Variants of a minibinder against a GNAT family acetyltransferase

The target is a GNAT family acetyltransferase from Bacillota: MEDNMESIHESKNKFYIGVNEDEPIGLLNYHIEKDNLVIEHVYVTKALRGQELGVKLVERAVTYARENKLKIISNCSYADKVLTENNVYQDVL

The starting binder is: NYYEKLVISEKASPLIRLIIRIFLKMRRTGEYYKLSKEERDTLFRIAEKWEKEGYLKRPPSLLQ

Predicted structure:
């Protein structure tokens, strides 16, 4: 969305913020089931919680779903709240 | 003054800016030093990575 480089990195079945995929300060795990991106878990290091990093991770997953014509199913209460409190995500629900 | 602020590059994304603002706040309030060693190491390493990538500069420090 910005002309800057994205700071949320993609690796197999995850989006992360961190030095590398094994040292995240923020992480969203997912799997693909048929035509659904299934969000399993959103983690943010304790020091950075409550600062909207989790929202950014969910938004990254929404971008991925749109690009790949997937719908999102959330097995994570945090992600479910983010997705359902704002009608801008209706296209992937 | 021991609490000099990190300088955020114009190249930094909104996400980097957000995280660095949080980092600066924790350093200014002293909360950074109440974090566990693991939490401090994680935050230090990503700040170091972003400094090397040109997204931020740290003021000189003689801490050791």
């Amino acid at each position: 969305m910005e002309d800057n480089m994205e700071s949320i990195h993609e690796s197999k079945n995850k989006f992360y913020i961190g030095v590398n995929e094994d040292e995240p300060i923020g992480l969203l795990n997912y799997h693909i089931e048929k035509d659904n991106l299934v969000i399993e878990h959103v983690y943010v290091t304790k020091a950075l919680r409550g600062q909207e990093l989790g929202v950014k991770l969910v938004e990254r997953a929404v971008t991925y779903a749109r690009e790949n014509k997937l719908k999102i199913i959330s097995n994570c209460s945090y992600a479910d709240k983010v997705l359902t409190e704002n009608n801008v995500y209706q296209d992937v629900l | 003054n021991y609490y000099e602020k990190l300088v955020i590059s114009e190249k930094a994304s909104p996400l980097i800016r957000l995280i660095i603002r949080i980092f600066l706040k924790m350093r200014r309030t002293g909360e950074y030093y109440k974090l566990s060693k693991e939490e401090r190491d994680t935050l230090f390493r990503i700040a170091e990575k972003w400094e090397k990538e040109g997204y931020l500069k740290r003021p000189p420090s003689l801490l050791q």

All structures and outcomes here are computed predictions, with no experiment behind them.

Design 1. What does Ser13Thr + Leu15Asn do to the starting binder, our first parent? Result: The design underperforms in silico. In the parent, Ser13 hydrogen-bonds to target Ser7, and Leu15 rests against target Ser7, Ile8, Ile17 and Lys56. The variant cannot be placed reliably. Polar asparagine may suit the two isoleucines poorly, but either change could be responsible.

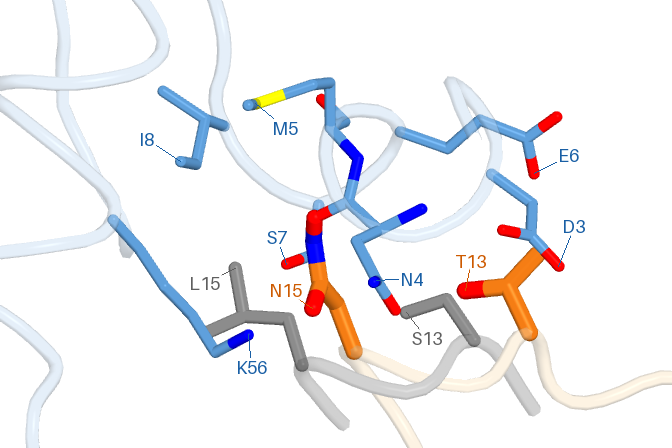
Ser13Thr + Leu15Asn near target Ser7, Ile8 and Lys56, with old side chains gray, new ones orange and target residues blue. The close-ups each come from a single predicted structure, whose polar contacts are dashed; only those that persist from model to model count as bonds in the text.

Design 2. How does Ile22Thr + Lys57Leu compare? Result: It is inferior by the score. The parent's Ile22, in helix 2, lies against target Leu48 and Gln51, while its loop residue Lys57 has no lasting partner on the target. Without a dependable model of the new complex, the cause stays open.

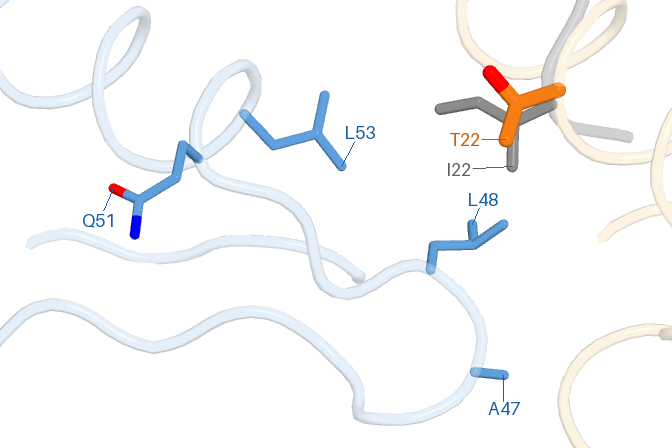
Ile22Thr beside target Ala47, Leu48, Gln51 and Leu53.

Design 3. What about Ile16Leu? Result: The change is expected to reduce affinity. Binder Ile16, in helix 2, touches target Ser7, and with leucine the binding arrangement is uncertain. These side chains are isomers, so shape probably matters here.

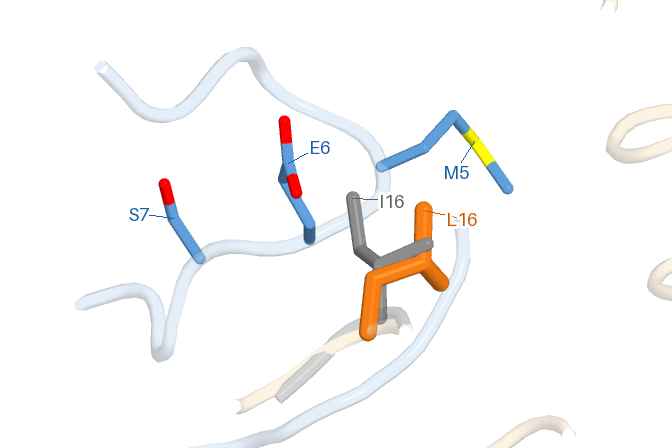
Ile16Leu near target Met5, Glu6 and Ser7.

Design 4. Where does Leu15Pro + Leu35Ile stand? Result: It underperforms the parent in silico. Binder Leu15 covers the patch around target Ile8 and Ile17, and Leu35 reaches target Ala47 from a binder loop. The new contacts are unresolved. Proline lacks a backbone NH and could disturb helix 2, though its effect is not isolated.

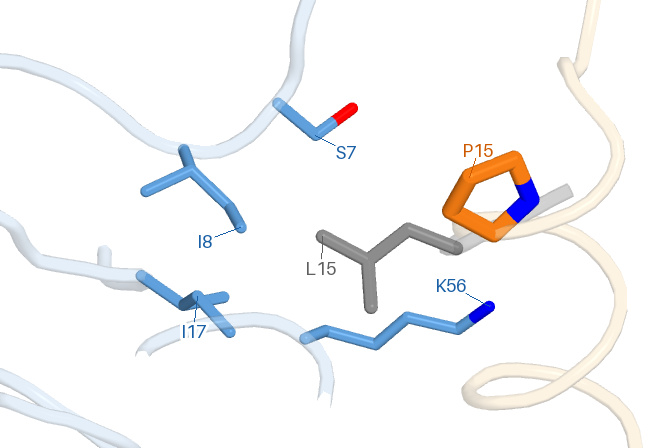
Leu15Pro, overlaid on the parent's pose, with target Ser7, Ile8, Ile17 and Lys56.

Design 5. What follows from Met26Leu? Result: Predicted affinity is reduced. Binder Met26, in helix 2, only grazes target Ala47 and Leu48, and the variant has no trustworthy placement. Such light contacts do not explain the loss.

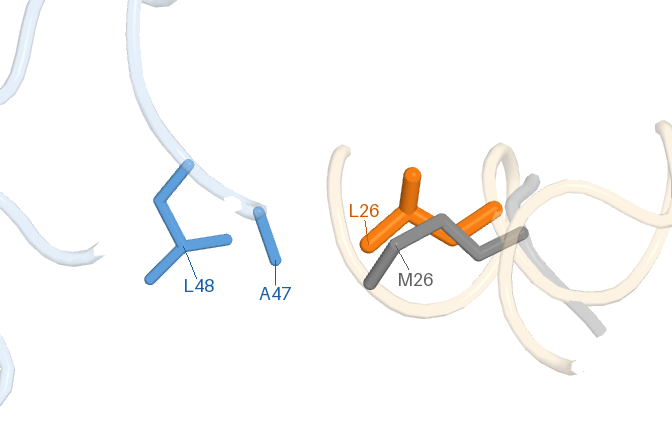
Met26Leu beside target Ala47 and Leu48.

Design 6. How does Thr42Leu fare? Result: It outperforms in silico and becomes the parent. Threonine, in binder helix 3, scarcely reaches target Ile25, whereas leucine settles against both Ile25 and Glu23. The larger, nonpolar side chain probably fills this space better. Elsewhere, binder Pro14 and Leu15 gain contact with target Asn4.

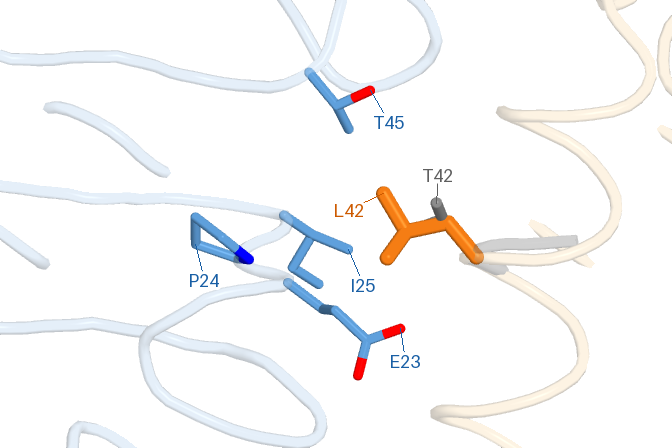
Thr42Leu with target Glu23, Pro24, Ile25 and Thr45.

Design 7. What would you expect of Pro14Val + Glu39Asp? Result: The pair is far inferior by the score. In the parent, Pro14 touches target Asn4, while Glu39, in helix 3, hydrogen-bonds to target Thr45 and the backbone of Lys46 and Ala47. No reliable complex emerges for the variant. Aspartate may be too short for those bonds, but losing proline could also contribute.

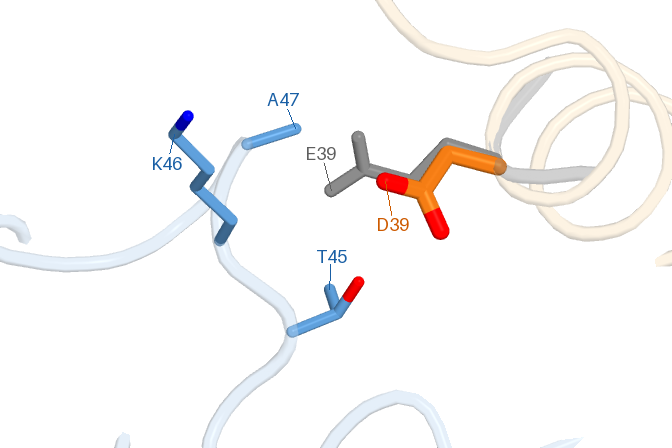
Glu39Asp, overlaid on the parent's pose, with target Thr45, Lys46 and Ala47.

Design 8. And Ser13Ala + Ile19Leu? Result: A large reduction in affinity is expected. Alanine lacks the hydroxyl with which binder Ser13 can bond to target Ser7, and leucine reshapes the side chain that meets target Ile25 and Leu53. Either could matter, and the variant's placement is too uncertain to tell.

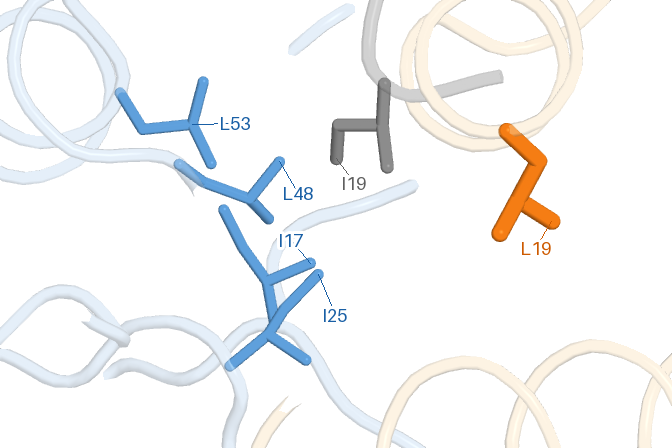
Ile19Leu, overlaid on the parent's pose, with target Ile17, Ile25, Leu48 and Leu53.

Design 9. What happens with Glu39Gln + Ile46Gln? Result: In silico, it underperforms by a wide margin. The first change removes the charge from the binder's link to target Thr45, Lys46 and Ala47. The second puts a long amide where isoleucine lies against target Gly18 and Val19. The new contacts cannot be read with confidence, nor the two effects separated.

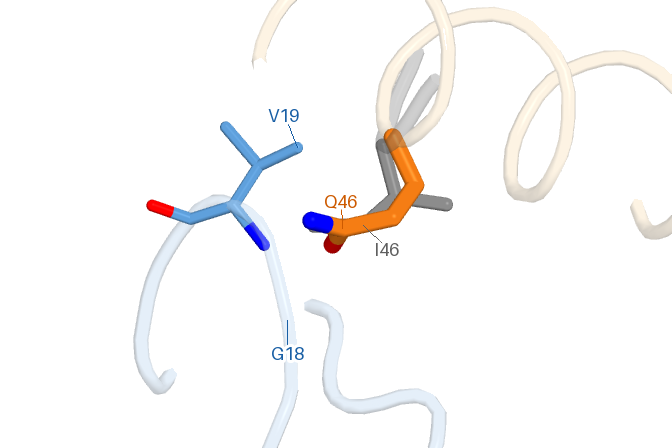
Ile46Gln near target Gly18 and Val19.

Design 10. How does Leu6Ser + Ile22Gln compare? Result: It is far superior by the score, and both changes are carried forward. Like isoleucine, Gln22 lies against target Leu48 and Gln51, but it adds hydrogen bonds to Gln51 and the target's Ala47 backbone. Binder Leu18 now meets target Gln51, and binder Ile19 meets target Leu48. Position 6, in helix 1, holds no steady contact before or after. An amide seems suited to the partly polar site around target Gln51, yet the gain belongs to the pair.

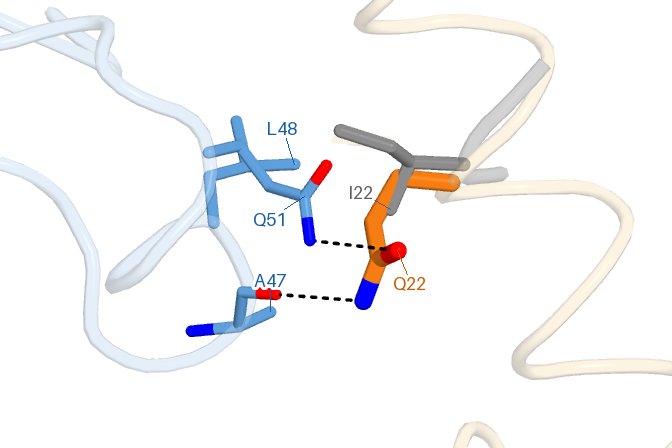
Ile22Gln beside target Ala47, Leu48 and Gln51.

Design 11. What does Ile46Thr do? Result: It is expected to enhance affinity and gives us a new parent. Isoleucine sits against target Gly18, Val19 and Ile25, which threonine merely brushes, while binder Trp50 gains contact with target Ile17. Perhaps the smaller residue lets helix 3 settle so that the tryptophan can reach.

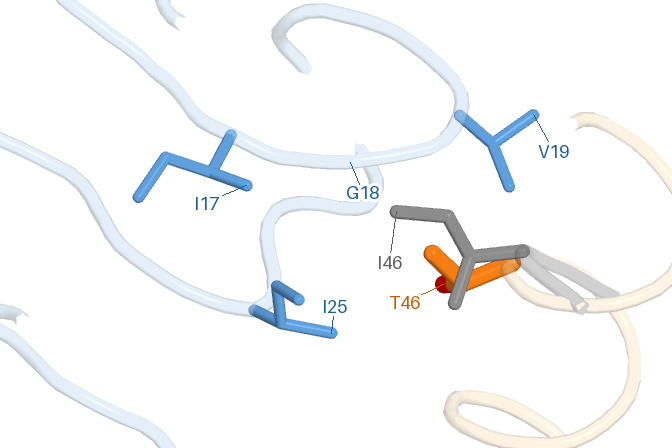
Ile46Thr with target Ile17, Gly18, Val19 and Ile25.

Design 12. Where does Glu51Tyr stand? Result: It is about level by the score, and the parent stays. Neither side chain at this helix 3 position consistently touches the target, which may explain the indifference.

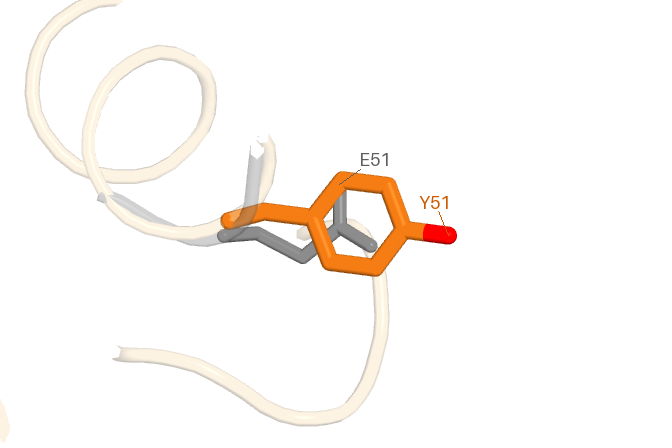
Glu51Tyr, with no target residue close enough to draw.

Design 13. What comes of Gln22Trp + Arg45Tyr? Result: The design underperforms in silico. Trp22 still meets target Leu48 and Gln51, but hydrogen-bonds to the Ala47 backbone in place of Gln51. Tyr45 trades arginine's salt bridge with target Glu23 for packing against target Val19 and Glu23 and hydrogen bonds to Asn20 and Glu23. Binder Leu43 also loses target Leu48, and binder Trp50 loses target Ile17. The new contacts apparently fail to repay these losses.

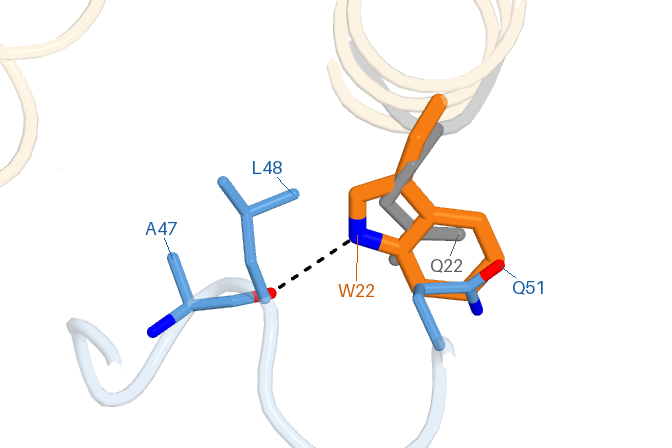
Gln22Trp beside target Ala47, Leu48 and Gln51.

Design 14. What about Glu39Gln alone? Result: By the score, it is inferior. Glutamine keeps the hydrogen bonds to target Thr45 and the Ala47 backbone, but loses the bond to the Lys46 backbone and the packing against Ala47. A carboxylate accepts hydrogen bonds on both oxygens, which probably suits this stretch of the target better than an amide does.

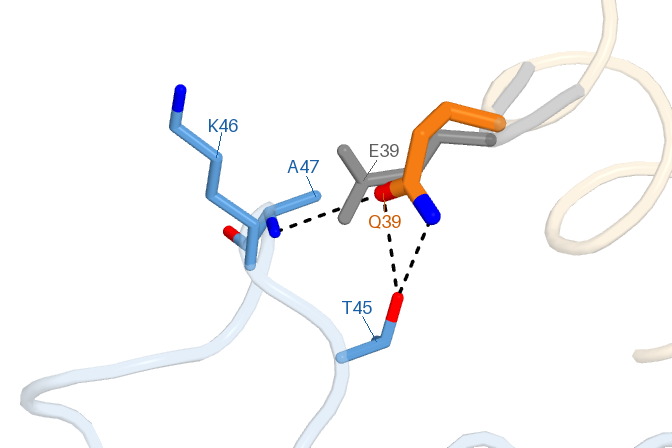
Glu39Gln with target Thr45, Lys46 and Ala47.

Design 15. How does Ile16Phe fare? Result: Affinity is expected to drop sharply. The parent's isoleucine rests on target Ser7, while the variant finds no convincing placement. The ring may be too bulky, and since leucine also underperforms, isoleucine's branching near the backbone may be important.

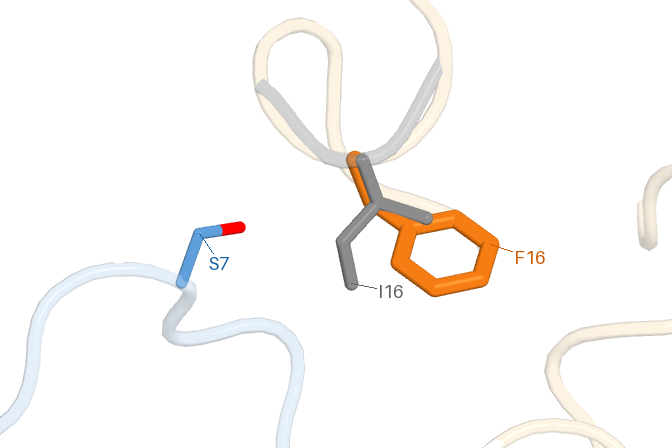
Ile16Phe next to target Ser7.

Design 16. What happens when Ser6Leu restores the starting residue? Result: The design greatly underperforms in silico. Neither residue makes steady contact with the target, although binder Leu43 loses target Leu48. Serine therefore matters in this parent, for reasons its contacts do not explain. An effect on how the binder's helices sit together is one possibility.

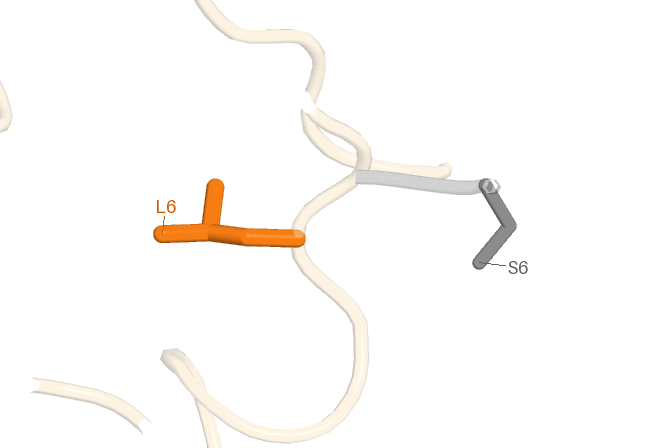
Ser6Leu, with the parent overlaid on the new pose and no target residue close enough to draw.

Design 17. And Glu39Asp on its own? Result: It is far inferior to the parent by the score. Glutamate's hydrogen bonds to target Thr45, Lys46 and Ala47 disappear, leaving aspartate in glancing contact with Thr45 and Lys46. The charge is unchanged and the side chain is one carbon shorter, so reach appears to matter even more than charge.

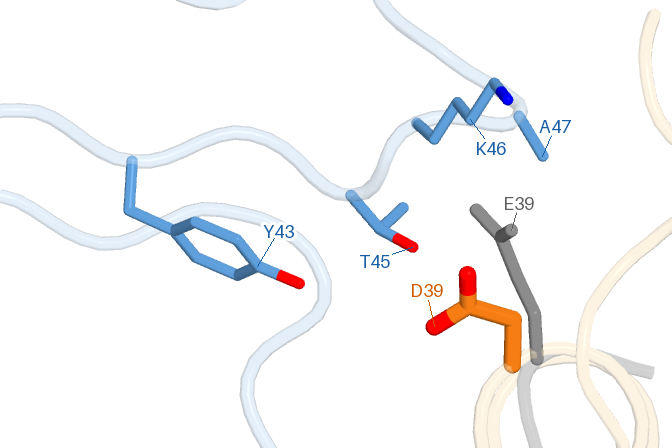
Glu39Asp with target Tyr43, Thr45, Lys46 and Ala47.

The best overall is design 11, which carries Leu6Ser + Ile22Gln + Thr42Leu + Ile46Thr. It far outperforms the start in silico, and its interface is predicted with confidence. Its sequence is: NYYEKSVISEKASPLIRLIIRQFLKMRRTGEYYKLSKEERDLLFRTAEKWEKEGYLKRPPSLLQ

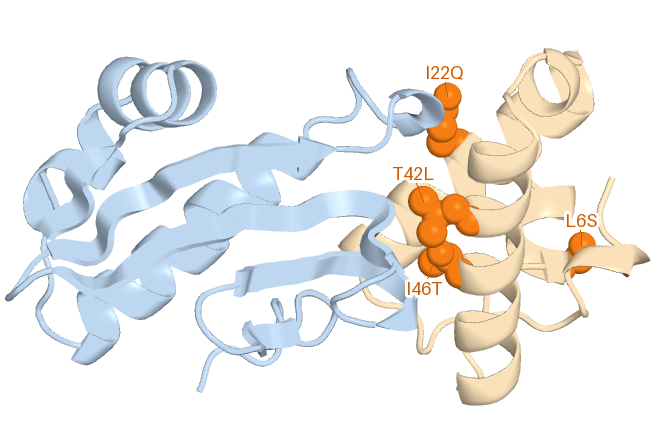
The whole final complex, with the target pale blue, the binder pale orange and side chains that differ from the start as orange spheres.

What, then, does this target want? On binder helix 3, the predictions favor glutamate at 39, long enough to bond with target Thr45 and the Lys46 and Ala47 backbone, and leucine at 42 against target Glu23, Pro24 and Ile25. They favor a small threonine at 46, with binder Trp50 reaching target Ile17. Binder Arg45 supplies a salt bridge to target Glu23.

On helix 2, the favored design sets nonpolar Leu15 against target Ile8 and Ile17, Ile16 against target Ser7, and Ile19 against target Ile25, Leu48 and Leu53. Its Gln22 both packs and hydrogen-bonds at target Gln51, though positions 15, 19, 22 and 45 are never changed alone. Away from the interface, serine is preferred to leucine at binder position 6. The predictions argue against shortening or neutralizing the binder's Glu39, replacing its Ile16 with leucine or phenylalanine, exchanging its Met26 for leucine, or placing aromatic rings at 22 and 45 together.